# Shaping a minibinder against a halobacterial DUF6908 domain

The surface covered by the binder stretched from a target helix, across several strands, to the neighbouring loops, mixing aromatic side chains with polar and acidic ones. The target was a DUF6908 domain-containing protein from Halobacteria, and the binder had 67 residues.

The target sequence: MKLEAVQQILEEEGTSIEEMEVNESYSYDGGEAFNDLSIEKVYDNVLSVEQHYTQRMDRMSDPEVRFDVSDPDNWMPIEYRQDPGLYRRDEEDGLEMDDFLKTWDKNLQNQFPAEEVTGGDER

The starting binder: HITVEELAEWARPKIKLIAELSGLDPEHVRELAQQILYRLLQNVDDEEDKEILEEVVEEVLEEIKNQ

Folding the sequences together gives this model.
């Protein structure tokens, strides 16, 4: 399982999970209709995908999922954050969320079509 | 591109996941589901579409309560 929306965005940026440096990130504005999208390589084998919004000057995750991407074709979700106040982690067995990820991927492809949104910042 | 029906189908699995990950805290689930609903309603101008989203969220919360 992986987020095809994210993979397509990285391909349009001319990169891949394997080519990204640690702390390299891409951010996309969701406008008025959608939460913003951030994609970050947080460790050699860990990719963060986050949608977020601002509430009272605070960045709010809705959600953030961190994936073990040691197999770039089979992403294992290991952390989930939903602000305010929900955080779960299981680095050993992963979190069970296949139904959510299928829906999230479909929504991300609609909200952030790769060929329309590319041009994010490289860090 | 995104219809209210698609927004409703997005909300169902997210709320169910939150309930599963929250474990034994159904009040936290309700608080998070209401926040999600408020965010989704900002995408919707049509009053009938707002009622659809509100009904979906309440249906999912009732399902969770009955589990």
């Amino acid at each position: 399982m992986k987020l095809e929306a994210v993979q397509q965005i990285l391909e349009e940026e001319g990169t891949s999970i394997e080519e990204m440096e640690v702390n390299e990130s891409y951010s996309y504005d969701g406008g008025e209709a959608f939460n913003d999208l951030s994609i970050e390589k947080v460790y050699d084998n860990v990719l963060s995908v986050e949608q977020h919004y601002t509430q009272r000057m605070d960045r709010m995750s809705d959600p953030e999922v961190r994936f073990d991407v040691s197999d770039p074709d089979n992403w294992m979700p290991i952390e989930y954050r939903q602000d305010p106040g929900l955080y779960r982690r299981d680095e050993e067995d992963g979190l069970e969320m296949d139904d959510f990820l299928k829906t999230w991927d479909k929504n991300l492809q609609n909200q952030f079509p790769a060929e329309e949104v590319t041009g994010g910042d490289e860090r | 591109h995104i219809t209210v029906e698609e927004l409703a189908e997005w909300a169902r699995p997210k709320i169910k996941l939150i309930a599963e990950l929250s474990g034994l805290d159904p009040e936290h689930v309700r608080e998070l589901a209401q926040q999600i609903l408020y965010r989704l309603l900002q995408n919707v101008d049509d009053e009938e579409d707002k009622e659809i989203l509100e009904e979906v969220v309440e249906e999912v919360l009732e399902e969770i309560k009955n589990q």

Every structure and outcome here came from computation, and experiments might tell a different story.

At the start, the binder's first helix laid W10, P13, K14, L17, I18 and L21 along the target, from the helix bearing F100 to the strands bearing Y80 and R88. Its second helix offered L32, R39 and N43, which reached target residues including P84, Y53 and A33.

## 1. E20->D and L21->I

For the variant with E20->D and L21->I, the predicted strength of binding shrank. On the first helix, E20 had only grazed the target's E96, whereas L21 had packed against target Y80 and R88 and made a backbone hydrogen bond to R88. The variant could not be placed reliably. Isoleucine branches nearer the backbone and may have fitted poorly, but either swap could have been responsible.

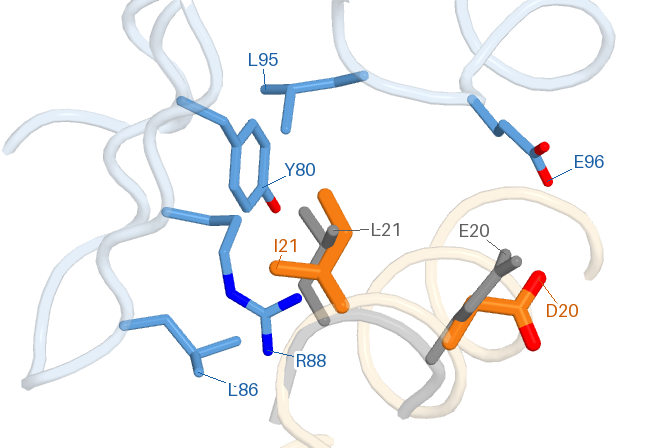
L21->I and E20->D near target Y80, R88 and E96, with old side chains in gray, new ones in orange and target residues in blue. Throughout, dashed lines are the polar contacts of just the one model drawn; the text follows the consensus of the predictions, so the two can differ.

## 2. K14->E and I36->N

The short version for K14->E with I36->N: worse predicted binding. K14 had formed a salt bridge with the target's D62 and rested against its F100, while I36, on the second helix, had hardly touched the target. No dependable complex emerged. Placing an acid opposite an acid was the natural suspect, though it was not tested alone.

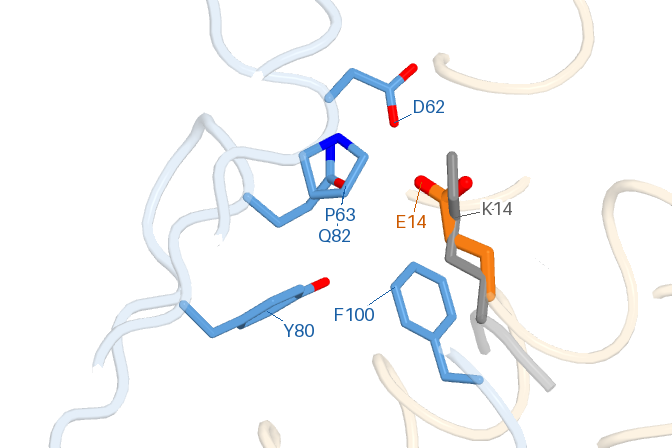
K14->E beside target D62 and F100.

## 3. L17->I and I18->E

Together, L17->I and I18->E weakened predicted binding. L17 had nestled among the target's Y80, M97 and F100, and I18 had lain against its Q82 and L86. The variant's position was uncertain. Reshaping one hydrophobic side chain and charging its neighbour could each have disturbed that packing.

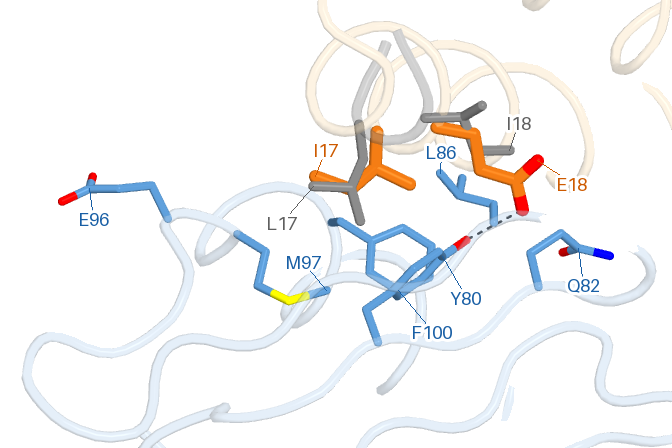
L17->I and I18->E among target Y80, Q82, L86, M97 and F100.

## 4. L17->R and L21->F

With L17->R and L21->F included, the binder was expected to underperform the best design so far, still the starting one. Both leucines had leaned on the target's Y80, and their replacements gave no trustworthy arrangement. Arginine brought charge to an oily patch and phenylalanine brought a rigid ring, so both were plausible causes.

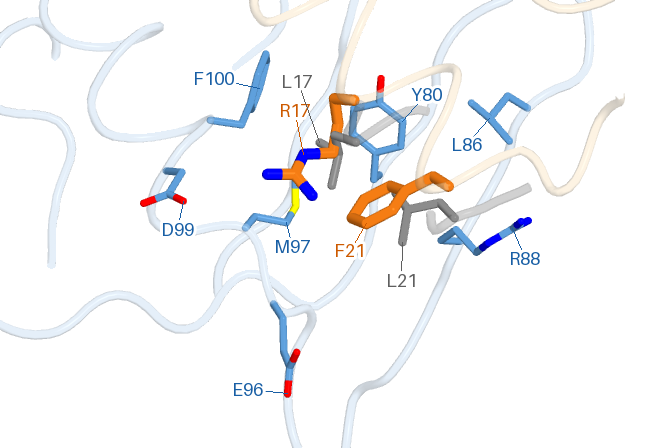
L21->F and L17->R near target Y80, R88, M97 and F100.

## 5. K14->A and L17->I

In this binder, K14->A with L17->I reduced predicted binding. Alanine could not supply the lysine's salt bridge to target D62, and isoleucine changed the shape presented to target Y80, M97 and F100. The complex was too uncertain to show which mattered more.

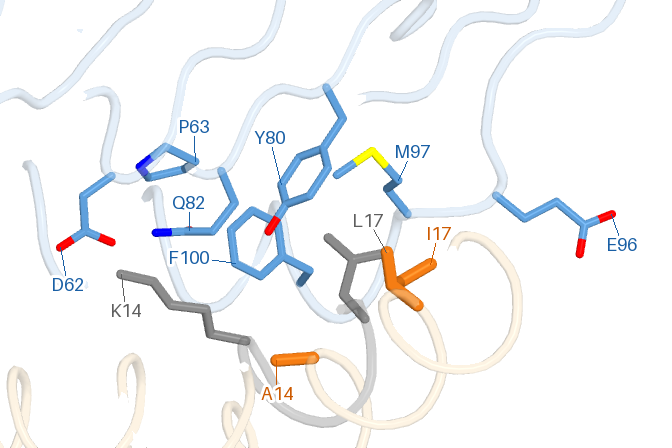
L17->I and K14->A near target D62, Y80, M97 and F100.

## 6. L17->Y

For the L17->Y variant, the modelled strength of binding fell, and the binder found no convincing position. This swap came alone, so the loss belonged to position 17. The space among the target's Y80, M97 and F100 had accommodated leucine, but perhaps could not take a ring or its hydroxyl.

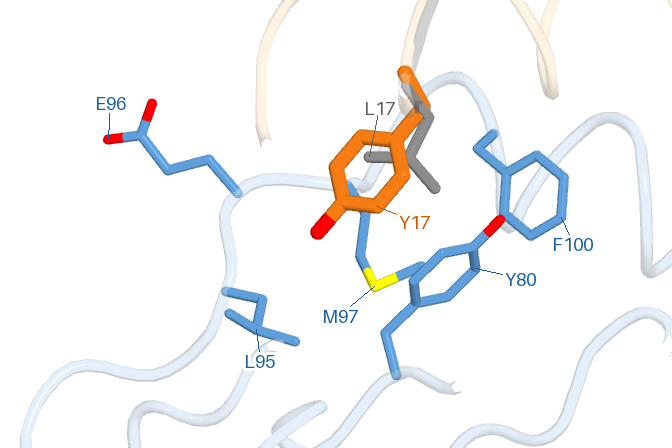
L17->Y beside target Y80, M97 and F100.

## 7. L17->F

For L17->F, the short version was that the model predicted weaker binding, again without a reliable structure. Phenylalanine is tyrosine minus the hydroxyl, so that group could not be the whole explanation. I would infer that the patch beside target F100 needed leucine's size and shape as well as its hydrophobicity.

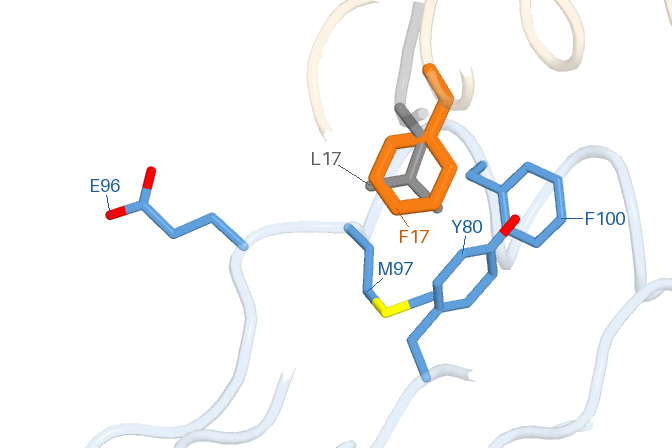
L17->F against target Y80, M97 and F100.

## 8. K14->L

K14->L weakened computed binding and left the binder's placement in doubt. Leucine might have replaced the lysine's hydrocarbon contact with target F100, but it could not pair with target D62. That suggested the positive charge mattered, in keeping with the glutamate and alanine variants.

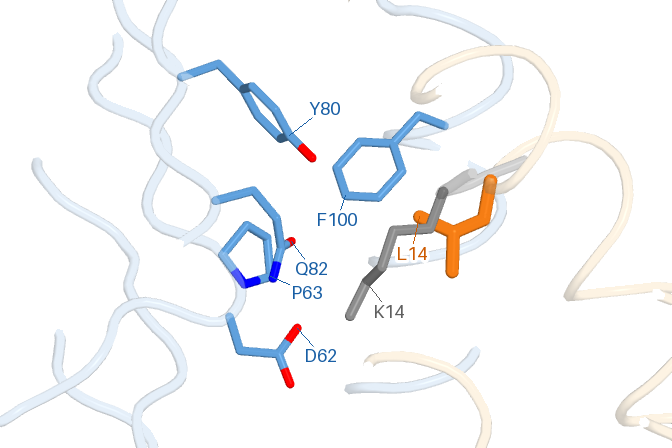
K14->L near target D62 and F100.

## 9. K14->R and N43->V

With K14->R and N43->V, the binder was predicted to track the best design so far closely. R14 kept the salt bridge to target D62, although both it and the binder's W10 lost contact with target F100. On the second helix, V43 still touched target A33 but lacked the asparagine's hydrogen bond to that residue's backbone. Keeping the charge apparently sufficed at position 14. Neither swap was carried forward.

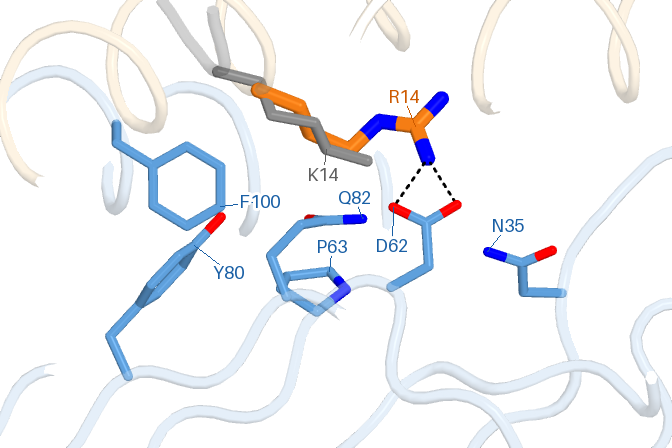
K14->R beside target D62 and F100.

## 10. P13->V and N43->M

In this binder, P13->V with N43->M greatly boosted predicted binding. V13 packed on the target's T103, as the proline had. M43 traded the asparagine's contacts with target A33 for packing on target F34, and the binder's W10 let go of target N107.

Removing a proline restores a backbone amide, which may have steadied the first helix, while methionine's long, flexible chain suits an aromatic neighbour. Neither could be credited alone, and both were kept in the new best design so far.

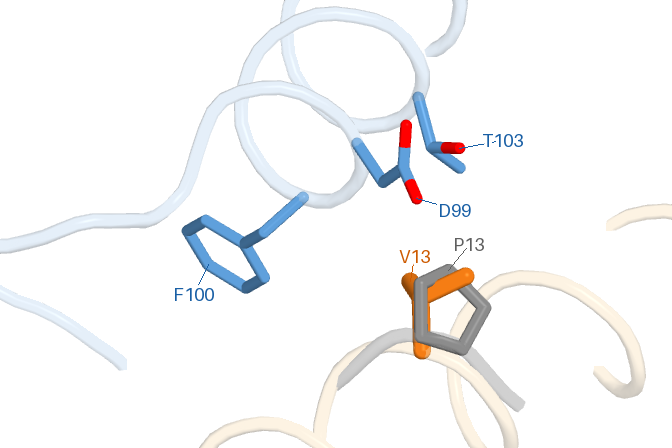
P13->V near target F100 and T103.

## 11. K14->M and I18->E

For the variant combining K14->M and I18->E, the expected strength of binding shrank sharply, and no credible complex formed in the model. Methionine has roughly lysine's reach but no charge for target D62. Glutamate put an acid where isoleucine had packed on target Q82 and L86. Either could have hurt.

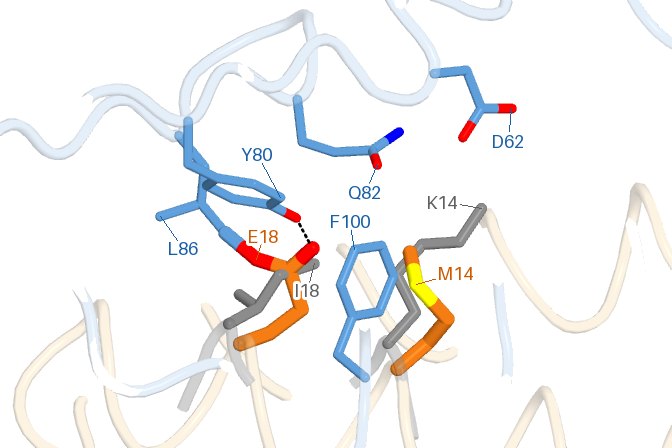
K14->M and I18->E near target D62, Q82, L86 and F100.

## 12. I18->L and Q35->V

The short version for I18->L with Q35->V: poorer expected binding. L18 kept target Q82 and L86 and added Y80. On the second helix, however, the binder's Q35 had packed on target P84, which the shorter valine only brushed, and M43 slipped off target F34. Those losses may have outweighed the added contact, though the swaps were not separated.

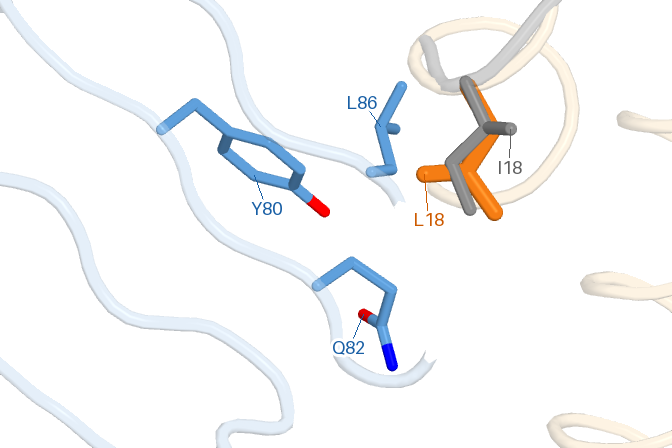
I18->L among target Y80, Q82 and L86.

## 13. L21->W and R39->K

L21->W with R39->K severely weakened predicted binding, leaving no position that could be trusted. Tryptophan may have been too bulky beside target Y80 and R88. On the second helix, R39 had hydrogen-bonded to the target's N35 and lain against its Y53. Lysine kept the charge but lacked arginine's flat guanidinium group, which suits both jobs.

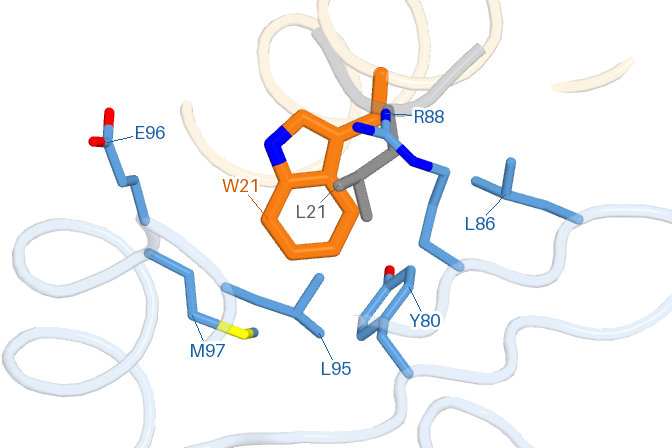
L21->W near target Y80, L86 and R88.

## 14. K14->L and R39->M

Carrying K14->L and R39->M, the binder was expected to fall far behind the best design so far. Its placement was unresolved, but the new side chains could offer neither the salt bridge to target D62 nor the hydrogen bond to target N35. Because K14->L had already been unfavorable alone, this said little about position 39.

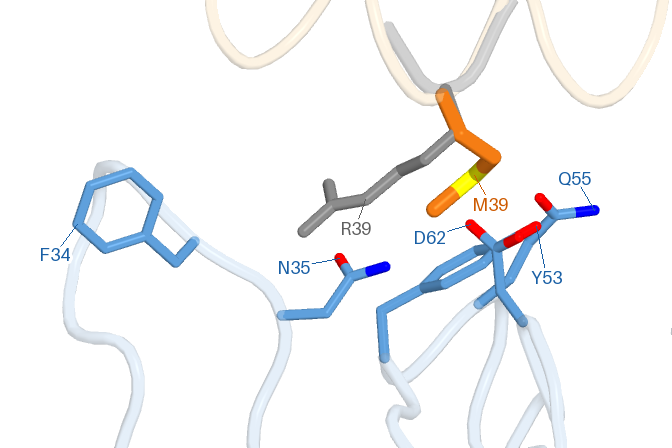
R39->M near target N35 and Y53, with the variant laid onto the earlier design's pose.

## 15. W10->L

In this binder, W10->L gave predicted binding a large boost. By now the tryptophan had been packing only on target F100 and W104. Leucine kept those and also reached T103 and N107. Elsewhere, the binder's I2 met target N107 and its M43 met target A33.

The smaller side chain probably let the first helix settle more snugly against the target's helix. The swap stood alone, so it earned the credit, and it joined the best design so far.

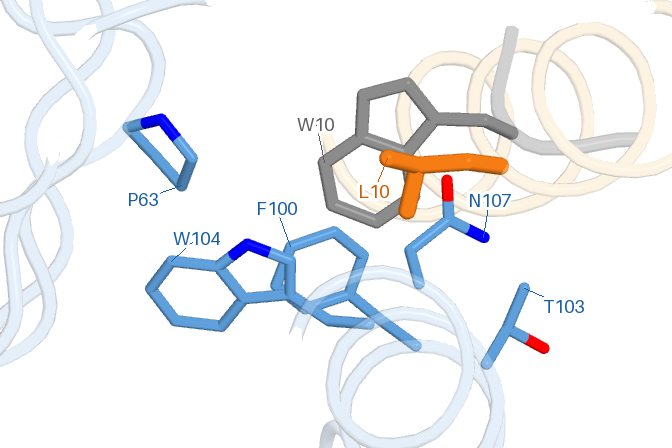
W10->L against target F100, T103, W104 and N107.

## 16. E6->Q and L17->E

For the E6->Q and L17->E variant, the computed strength of binding dropped steeply. Near the start of the first helix, Q6 preserved the glutamate's hydrogen bonds to target N107 and N110. E17 remained against target M97 and F100 but lost Y80, while the binder's L32 picked up target Q82. A charge in the hydrophobic patch was the likelier cause, given the other results at position 17.

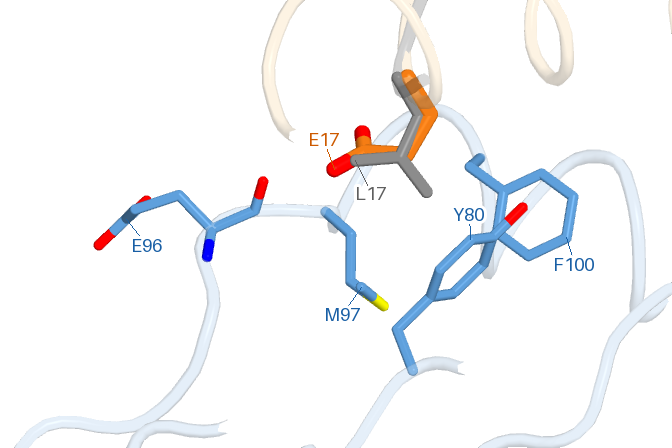
L17->E beside target Y80, M97 and F100.

## 17. E6->D

The short version for E6->D: no real change in predicted binding. Aspartate kept the backbone hydrogen bond to target N107 and exchanged the bond to target N110 for a salt bridge with target K106. The binder's I2 gained target N110, and its H28 gained target P84 and G85. These additions brought no clear benefit, for reasons the contacts did not reveal, and E6 stayed.

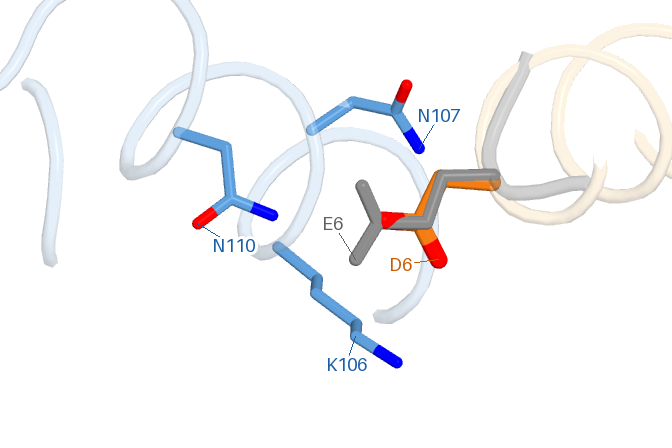
E6->D near target K106, N107 and N110.

## 18. R39->S and M43->V

R39->S with M43->V greatly weakened modelled binding. Serine lost the hydrogen bond to target N35 and scarcely reached target Y53, while valine held target A33 but lost F34. The binder's Q35 and I36 also parted from target Q55 and Q82, respectively, although its H28 gained a hydrogen bond to the backbone of target P84. Shortening both side chains seemed to loosen this stretch of the second helix.

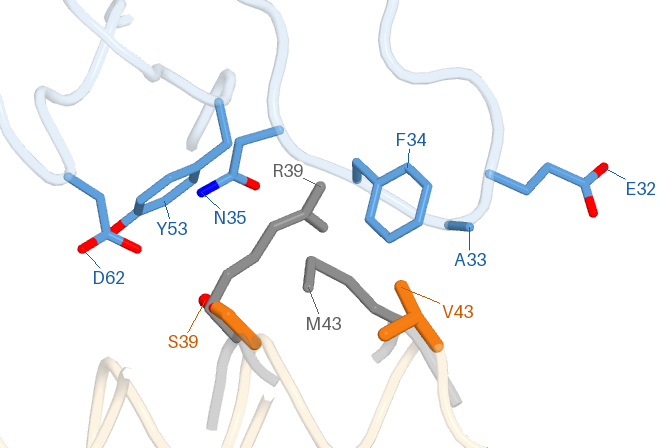
M43->V and R39->S near target A33, F34, N35 and Y53.

## 19. L7->M and E20->K

With L7->M and E20->K, the binder was predicted to outbind the best design so far. On the first helix, L7 had only skimmed target N107 and Q111, and M7 made no lasting contact. K20 hydrogen-bonded to the backbone of target E96, which the glutamate had merely grazed, and the binder's M43 added target N35. A positive charge beside an acidic residue offered a reasonable explanation, though it was not isolated. Both swaps were kept.

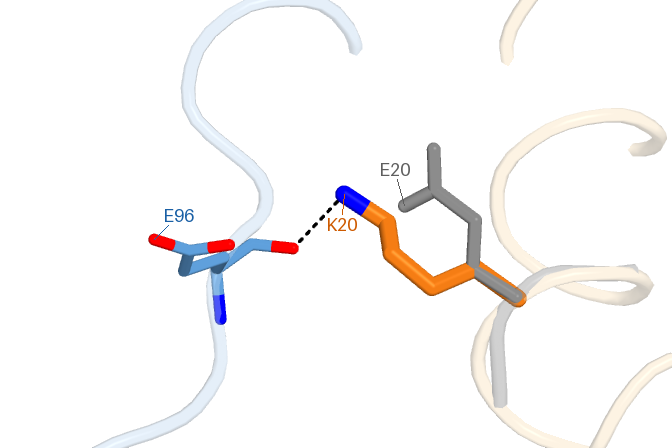
E20->K beside target E96.

## The final design and what the target wanted

That design was the best overall, carrying L7->M, W10->L, P13->V, E20->K and N43->M. It had a confidently modelled interface and was predicted to bind far better than the start.

The final binder: HITVEEMAELARVKIKLIAKLSGLDPEHVRELAQQILYRLLQMVDDEEDKEILEEVVEEVLEEIKNQ

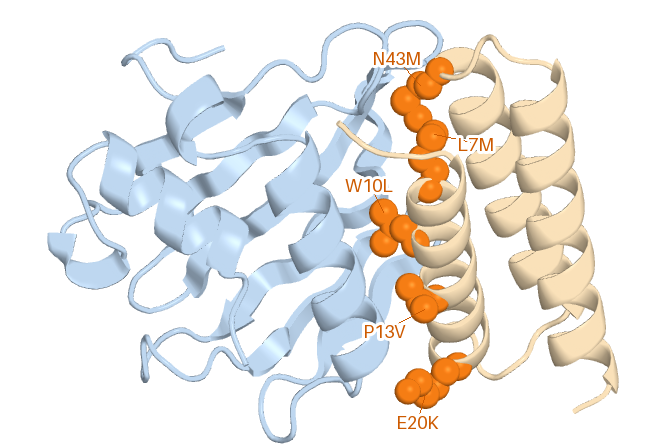
The whole final complex, with the target in pale blue, the binder in pale orange and side chains that differ from the start as orange spheres.

Along the binder's first helix, the predictions favored well-fitted aliphatic side chains around a positive charge. The clearest cases were leucine at 10, against target F100 and W104, leucine at 17, among target Y80, M97 and F100, and lysine at 14, opposite target D62, where arginine also seemed tolerated. Paired swaps gave softer support to V13 against target T103, I18 against target Q82 and L86, K20 beside target E96, and L21 against target Y80 and R88. Position 6 accepted either acid.

Along the second helix, they favored long side chains, again judging from paired swaps: Q35 reaching target Y53, Q55 and P84, R39 reaching target N35 and Y53, and M43 lying on the target's loop from A33 to N35.

They argued against rings at 17, tryptophan at 10 and losing the positive charge at 14. More tentatively, they discouraged charges at 17 or 18, bulky rings at 21 and shortening the side chains that reached out from the second helix.